# Fitting an antibody to a mixed surface on a B3 domain

How can a binder cover exposed hydrophobic side chains when charged groups sit right beside them? Burying the former is usually favorable, but taking water away from the latter is costly unless they get new partners. This site on a TF-B3 domain-containing protein from Malvaceae posed that problem, with valine, proline and phenylalanine interspersed among lysines and aspartates.

The binder was an antibody Fv. All structures and outcomes came from a structure prediction model and its assessment of the interface, not from experiments.

Target sequence: MELCSKILKRTDVEVRLSFPTATMRKHFRLDQEGGKSVDFKVTDKYAKVWPFRLYTRNNGHPKPVLTKGWINFVKKNKLRVGDKVIFFVHENGDQLGIRVQRNIKLLGQEHWAEYM

Starting antibody: VH: QVQLQESGPGLVKPSETLSLTCTVSGGSISSDNYDWGWIRQPPGKGLEWIGSIFGLEFTFYNPSLKSRVTISVDTSKNQFSLKMNSMTAADTAVYYCARLLQEYYSDSGRRYSEDFDYWGQGTLVTVSS VL: QSALTQPPSVSGAPGQRVAISCTGSSAYIGPGKSVHWYQQLPRTAPKLLIYGKSKRPSGVPDRFSGSQSGTSASLVITGLQPEDEADYFCQSSLFILGLTVFGTGTKVTVL

The two are predicted to dock like this:
């Protein structure tokens, strides 16, 4: 079940991931007060574990950010601007998954191909 | 092979802070495949997970202890440490450090594990006036 | 209540079979979850005995076996020996928040 997704912008590739997390946070009880953080784990489709730090901003910014772990994920997997990142829940309901899709052109049509 | 050894005071006064260190030998604390944890056992009782540190910087704690526990790493000494504030008599226990394996390979591919495959000998910490 | 429940004790004569149950909610035991088992001999640190439901680390005799079905896991010791007298703990994790839980523990007595 997909919880949230984002097409990566330049800042998401270079600095941190900012995205709509409300469904994910509610589902896994990751809600934090402003100025607070929570560490959590996700798995990719190859069962590799990726830890991230979710920070809820003090200034009332509507989107929390992944501050630690995210750029390492970007660099190690060579993500780029325009890639789509998807957070989803596994069928057992307590494992958060991450997938990445890349836009490609096949037979003159654009497709989202599974990148990782 | 890898060995873990706890060190620190055996006696702590009530309300004071416990500081324990686990020294890792026969392997690197910086290895990508392993994470590190602390477990305790009150005399005659069961095992209680205190917390773990992943990727040398991501910490996960037992919710009942989270407000007073800090786990940290010193890679230059190949060590990780436990700090527990506001000790009481209920915190009297043997404290173990252990290595955590996140994943293993099976015939069907990579699998999640989160098992503790190597443990230190343990150190008794007594909290008394 | 504890998230993983075990009987407080079991006993058997040498050569007999004993079984230790570990029961919990589907959050800790179920599809996509693996239970691990530890043996703790008197006055020693725990030792990994079974991981990934049923796998044995090198050096663990095949008279120790593990299985898992539904929200229950089981450790079976066949050919019970005096040195098997120990405490046995199951363990699982709630993965996303890195929460680890040990079972309540079972003392095995060899008669």
């Amino acid at each position: 079940m997909e919880l949230c997704s984002k097409i990566l912008k330049r800042t998401d590739v270079e600095v941190r991931l900012s995205f709509p997390t409300a469904t994910m946070r509610k589902h896994f009880r990751l809600d934090q007060e402003g100025g607070k953080s929570v560490d959590f784990k996700v798995t990719d489709k190859y069962a590799k574990v990726w830890p991230f730090r979710l920070y809820t901003r003090n200034n009332g910014h509507p989107k929390p950010v992944l501050t630690k772990g995210w750029i390492n994920f970007v660099k190690k997997n060579k993500l780029r601007v325009g890639d789509k990142v998807i957070f989803f829940v596994h069928e057992n309901g307590d494992q958060l998954g991450i997938r990445v899709q890349r836009n490609i052109k096949l037979l003159g049509q654009e497709h989202w191909a599974e990148y990782m | 092979q890898v060995q873990l050894q706890e060190s620190g005071p055996g006696l702590v006064k009530p309300s004071e802070t416990l500081s324990l260190t686990c020294t890792v030998s026969g392997g690197s604390i910086s290895s990508d495949n392993y994470d590190w944890g602390w477990i305790r056992q009150p005399p005659g009782k069961g095992l209680e997970w205190i917390g773990s540190i992943f990727g040398l910087e991501f910490t996960f704690y037992n919710p009942s202890l989270k407000s007073r526990v800090t786990i940290s790493v010193d890679t230059s000494k190949n060590q990780f440490s436990l700090k527990m504030n506001s000790m009481t008599a209920a915190d009297t226990a043997v404290y173990y450090c252990a290595r955590l394996l996140q994943e293993y390979y099976s015939d069907s591919g990579r699998r999640y594990s989160e098992d503790f495959d190597y443990w230190g000998q343990g150190t008794l910490v007594t909290v008394s006036s | 209540q504890s998230a993983l429940t075990q009987p407080p004790s079991v006993s058997g004569a040498p050569g007999q079979r004993v079984a230790i149950s570990c029961t919990g909610s589907s959050a800790y035991i179920g599809p996509g979850k693996s239970v691990h088992w530890y043996q703790q001999l008197p006055r020693t640190a725990p030792k990994l005995l079974i991981y990934g439901k049923s796998k044995r680390p090198s050096g663990v005799p095949d008279r120790f076996s593990g299985s898992q079905s539904g929200t229950s896991a089981s450790l079976v010791i066949t050919g019970l020996q005096p040195e098997d007298e120990a405490d046995y703990f199951c363990q699982s994790s709630l993965f996303i928040l890195g929460l680890t839980v040990f079972g309540t523990g079972t003392k095995v007595t060899v008669l």

H: and L: mark the antibody's heavy and light chains, and residues without a prefix belong to the target. Numbering is sequential along each chain.

In the starting model, H:Phe58 and H:Phe60 of CDR-H2 lay across the target's strands around Asp39. In CDR-L3, L:Phe95 covered Lys41 and Val49, while L:Ile96 paired its backbone with that of Lys41. Each candidate was compared with the baseline, meaning the best design up to that point.

## 1. H:Thr59Gly + L:Lys33Leu

Predicted affinity was essentially unchanged, so the starting design remained the baseline. H:Thr59 had made a backbone hydrogen bond to Asp39, which glycine only grazed. Leucine still rested against Asp94 but could not keep the salt bridge of L:Lys33. Either these polar contacts contributed little, or new ones, such as H:Phe58 against Gly69, offset their loss.

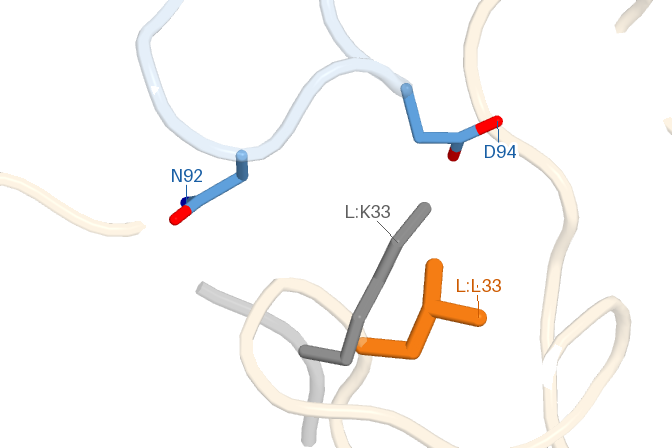
L:Lys33Leu near Asn92 and Asp94, with the old side chain in gray, the new one in orange and target residues in blue. Here and below, any dashes link polar atoms that lie close in one sampled model; only those that persist from model to model count as bonds in the text.

## 2. L:Gly32Ile

This replacement gave a predicted loss and was dropped. The CDR-L1 glycine had sat just within reach of Asn92 and Gln95. With isoleucine, the complex could not be placed reliably, leaving no contacts to compare. A branched side chain may have crowded the loop or restricted its backbone.

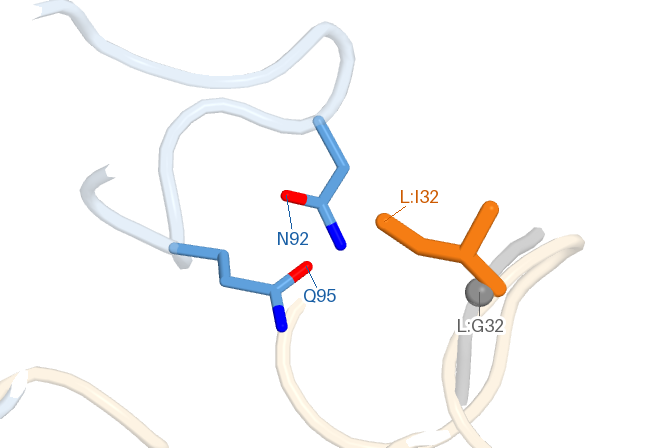
L:Gly32Ile with target residues Asn92 and Gln95.

## 3. L:Ile96Lys

Predicted affinity increased greatly, and this candidate became the baseline. Lysine preserved the isoleucine's packing against Phe28 and Leu96 and its backbone pairing with Lys41. It added a hydrogen bond to His27, along with packing and a backbone hydrogen bond to Asp94.

Lysine plausibly suited this spot because its methylene chain could cover hydrophobic surface while its amine reached polar surroundings. Farther away, H:Asp32 gained a salt bridge to Lys48, and H:Glu57 lost its bridge to Lys68.

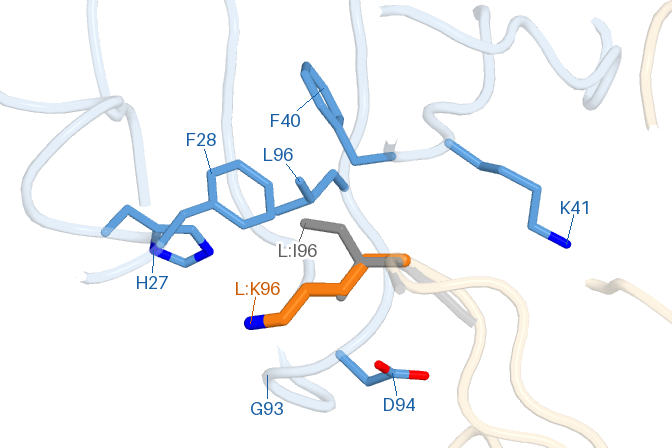
L:Ile96Lys among His27, Phe28, Lys41, Asp94 and Leu96 of the target.

## 4. H:Ser106Pro

The prediction hardly moved, and the baseline kept its serine. Neither residue made a consistent target contact from this CDR-H3 position. The loop apparently tolerated proline's restricted backbone without benefiting from it.

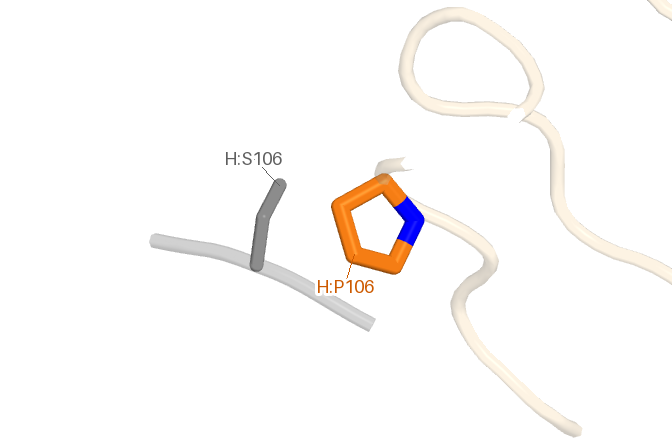
H:Ser106Pro, with the old binder overlaid on the new pose and no target residue near enough to draw.

## 5. H:Phe54Arg + H:Arg111Gly

A large predicted loss ruled out this pair. H:Phe54 had leaned on Lys41, whereas arginine lay against Pro51, and the antibody shifted on the target. Replacing an aromatic ring with a positive charge beside a lysine was a plausible cause. However, although neither H:Arg111 nor its replacement held a target contact, glycine could also have loosened CDR-H3.

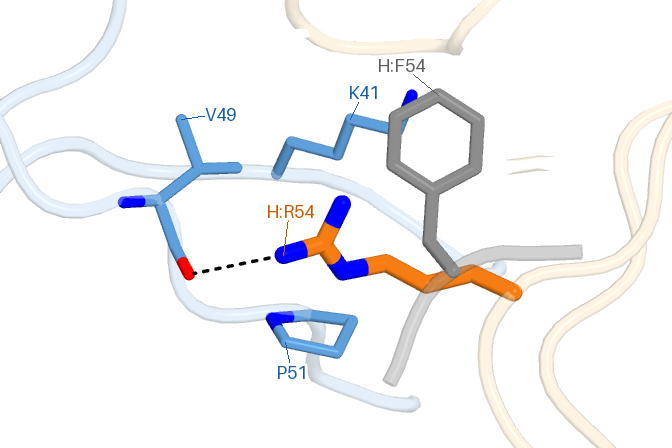
H:Phe54Arg with Lys41, Val49 and Pro51 of the target.

## 6. H:Glu57Arg

Predicted affinity decreased, and the baseline stood. Like glutamate, arginine packed against Lys68 and made a backbone hydrogen bond to it, but it brought a positive charge beside that lysine, which was probably unfavorable. Elsewhere, the H:Asp32 salt bridge to Lys48 and the L:Lys96 backbone hydrogen bond to Asp94 disappeared.

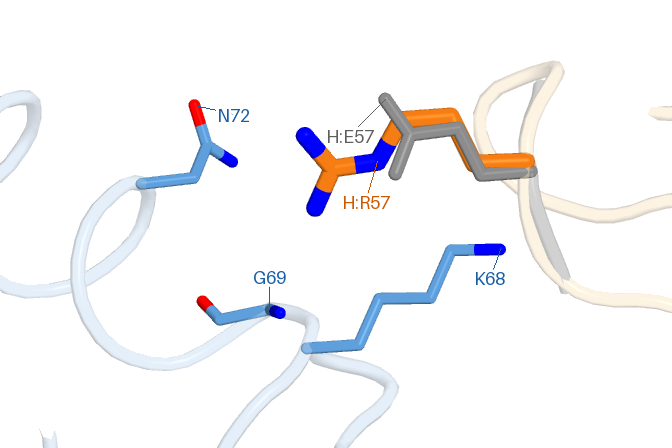
H:Glu57Arg near target residues Lys68, Gly69 and Asn72.

## 7. H:Glu57Arg + H:Ser106Pro

Together these produced a steep predicted loss and were discarded. H:Arg57 retained the backbone hydrogen bond to Lys68 but no longer packed against it, while H:Pro106 stayed off the target. H:Gln102 lost contact with Val49, as did L:Phe95 with Val42. The pair fared worse than arginine alone even though proline alone had been neutral, suggesting that their effects did not simply add.

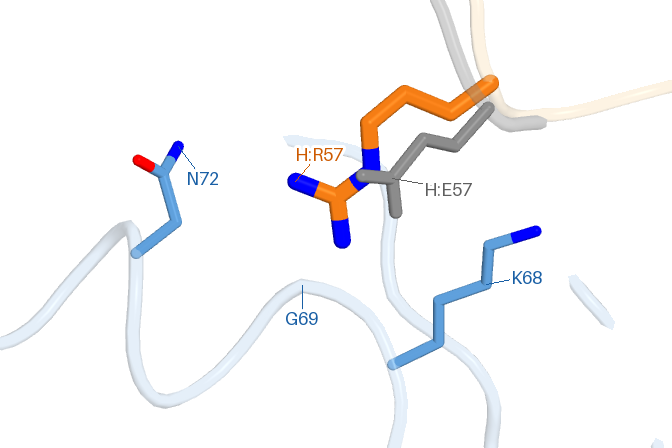
The H:Glu57Arg replacement of this pair, with Lys68, Gly69 and Asn72.

## 8. H:Ser106Pro + H:Phe116Lys

This combination brought a predicted gain, and both replacements were carried forward. Neither position had a stable target contact before or after. Around them, Lys41 exchanged its salt bridge with H:Glu114 for one with H:Asp35, and H:Phe54 extended onto Val49 and Pro51.

Since proline alone had made no difference on the same baseline, the gain pointed to H:Lys116, by itself or together with proline. It presumably acted indirectly, perhaps by reshaping the base of CDR-H3.

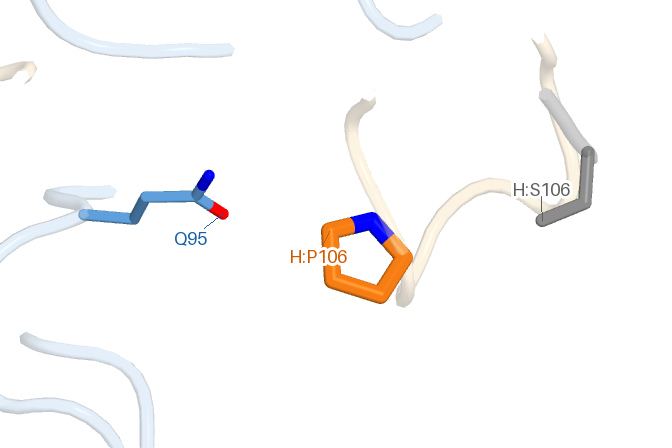
H:Ser106Pro and target Gln95, with the old binder overlaid on the new pose.

## 9. H:Glu57Asp + H:Tyr104Met

Predicted affinity increased, making this the new baseline. The shorter H:Asp57 kept both the negative charge and the contacts with Lys68. H:Tyr104 had only brushed Gln95, while methionine settled against Ala47 and Val49, a small hydrophobic patch that could suit a flexible, nonpolar chain.

H:Gln102 also gained a hydrogen bond to Lys41, and H:Tyr105 a backbone hydrogen bond to Thr43. The contacts changed more around the methionine, but neither replacement was tested alone.

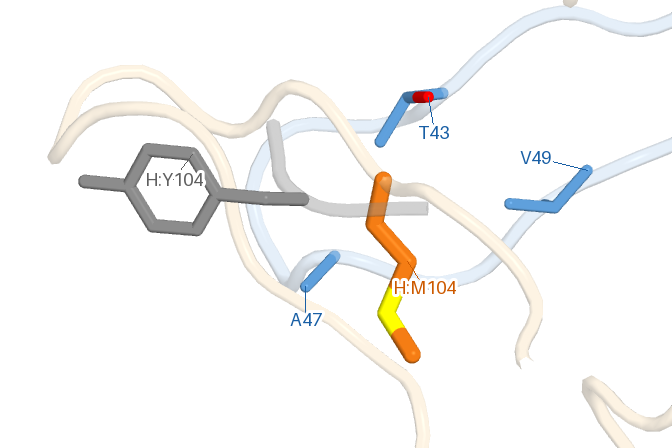
H:Tyr104Met with Thr43, Ala47 and Val49, the old binder superimposed on the new pose.

## 10. H:Pro106Ser + L:Lys96Ile

Restoring these two starting residues sharply decreased predicted affinity, so proline and lysine stayed. H:Pro106 had by now come to touch Ala47, and serine did likewise. Isoleucine packed broadly, including against Phe28, Phe40 and Leu96, but lacked the lysine's hydrogen bonds to His27, Gly93 and Asp94. That agreed with candidate 3, although serine may have contributed: its neighbor H:Asp107 ended up near the like charge of target Glu114.

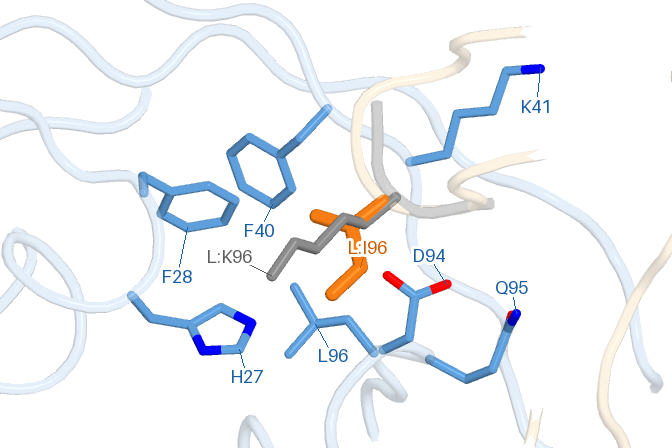
L:Lys96Ile among target residues including His27, Phe28, Phe40, Asp94 and Leu96.

## 11. H:Phe60Tyr + L:Leu97Ile

The result was a large predicted loss, and neither replacement was kept. Tyrosine still covered Asp39 and Lys41, and isoleucine still met Phe28, so the direct contacts did not explain it. Nearby, L:Phe95 lost its packing against Val42 and its backbone hydrogen bond to Asp94. The added hydroxyl or the altered branching may have disturbed a close fit.

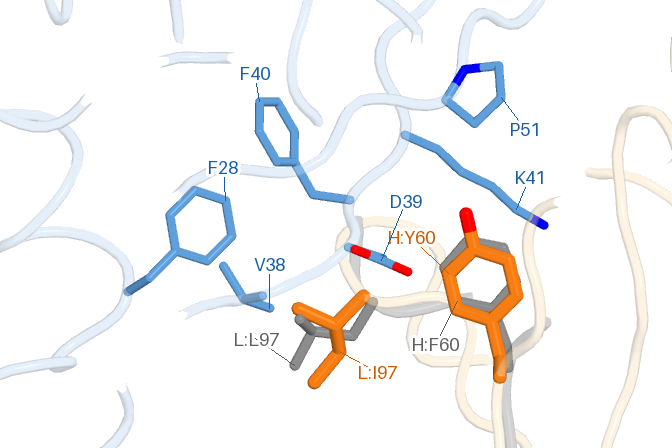
H:Phe60Tyr + L:Leu97Ile with target residues including Phe28, Asp39, Phe40 and Lys41.

## 12. H:Asp32Tyr + L:Gly98Asp

Predicted affinity fell, leaving the baseline in place. Tyrosine gave up the H:Asp32 salt bridge to Lys48, though it packed against Lys48 and Val49 and hydrogen-bonded to the Val49 backbone. L:Asp98, like the glycine before it, only skimmed Lys41, and L:Phe95 lost its packing against Lys41 and Val42. The missing salt bridge, a poorly partnered new charge, or both could have been responsible.

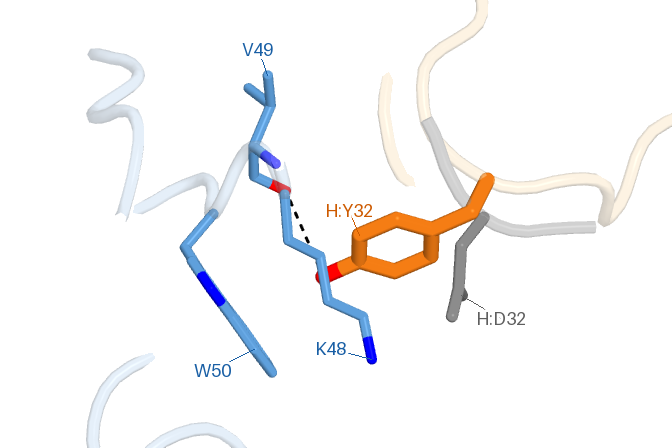
H:Asp32Tyr beside Lys48, Val49 and Trp50 of the target.

## 13. H:Tyr34Asn + H:Met104Tyr

This candidate showed a predicted loss and was set aside. H:Tyr104 reached Val49 but not Ala47, where methionine had covered both. The links from H:Asp35 and H:Gln102 to Lys41 vanished, as did that from H:Tyr105 to Thr43. Neither H:Tyr34 nor asparagine consistently touched the target, but removing the ring might have unsettled neighboring H:Asp35, so the cause remained ambiguous.

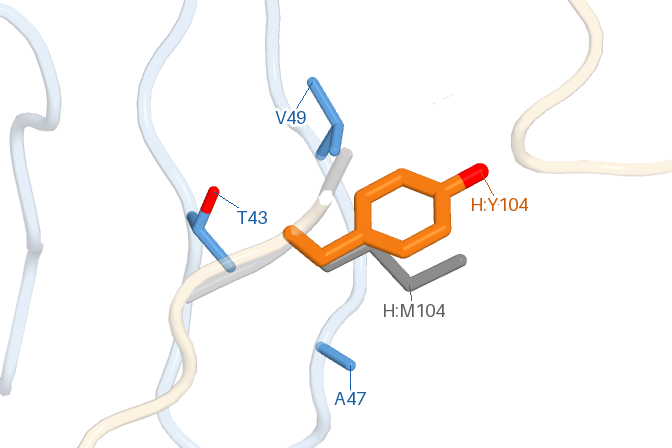
H:Met104Tyr with target residues Thr43, Ala47 and Val49.

## 14. H:Asp32Arg + H:Gln102Pro

Predicted affinity decreased, and the pair was not adopted. H:Asp32 had formed a salt bridge with Lys48, while H:Gln102 had hydrogen-bonded to Lys41 and rested on Val49. Neither new residue maintained a target contact, and H:Met104 also left Ala47 and Val49. Lys48 may have repelled the arginine, and proline may have redirected CDR-H3.

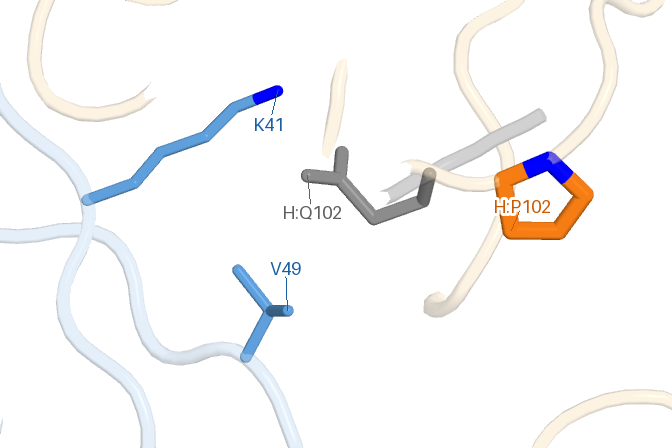
H:Gln102Pro with Lys41 and Val49 of the target.

## The final design and what the predictions favored

Candidate 9 was the best design, with a confidently modelled interface and a large predicted gain over the start. It carried H:Glu57Asp + H:Tyr104Met + H:Ser106Pro + H:Phe116Lys + L:Ile96Lys.

Final antibody: VH: QVQLQESGPGLVKPSETLSLTCTVSGGSISSDNYDWGWIRQPPGKGLEWIGSIFGLDFTFYNPSLKSRVTISVDTSKNQFSLKMNSMTAADTAVYYCARLLQEMYPDSGRRYSEDKDYWGQGTLVTVSS VL: QSALTQPPSVSGAPGQRVAISCTGSSAYIGPGKSVHWYQQLPRTAPKLLIYGKSKRPSGVPDRFSGSQSGTSASLVITGLQPEDEADYFCQSSLFKLGLTVFGTGTKVTVL

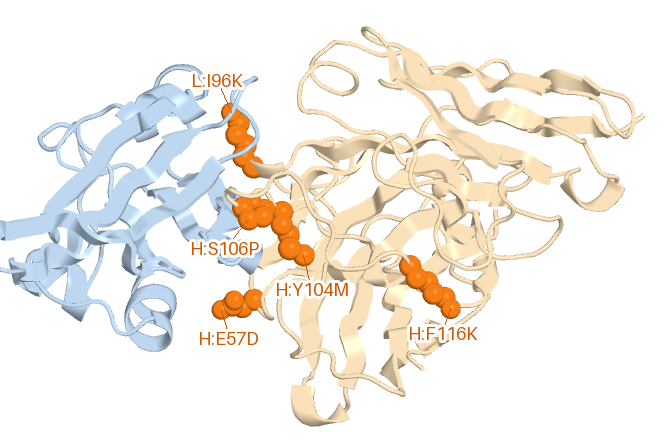
The final complex, with the target in pale blue, the binder in pale orange and side chains that differ from the start as orange spheres.

The predictions favored hydrophobic coverage with polar partners close at hand. The clearest case was L:Lys96, long enough to lie against Phe28 and Leu96 while hydrogen-bonding to His27 and the loop around Asp94. The aromatic rings of H:Phe54, H:Phe58, H:Phe60 and L:Phe95 covered the strands, and nonpolar H:Met104 covered Ala47 and Val49. H:Lys116, alongside H:Pro106, appeared to help indirectly.

The target's lysines were best matched by acidic or neutral polar neighbors: H:Asp32 for Lys48, H:Asp35 and H:Gln102 for Lys41, and H:Asp57 for Lys68.

The predictions disfavored arginine near those lysines and isoleucine in place of L:Gly32. Paired replacements also argued, less specifically, against proline in place of H:Gln102 or an acid in place of L:Gly98, and against assuming that conservative changes to H:Phe60 and L:Leu97 would be harmless.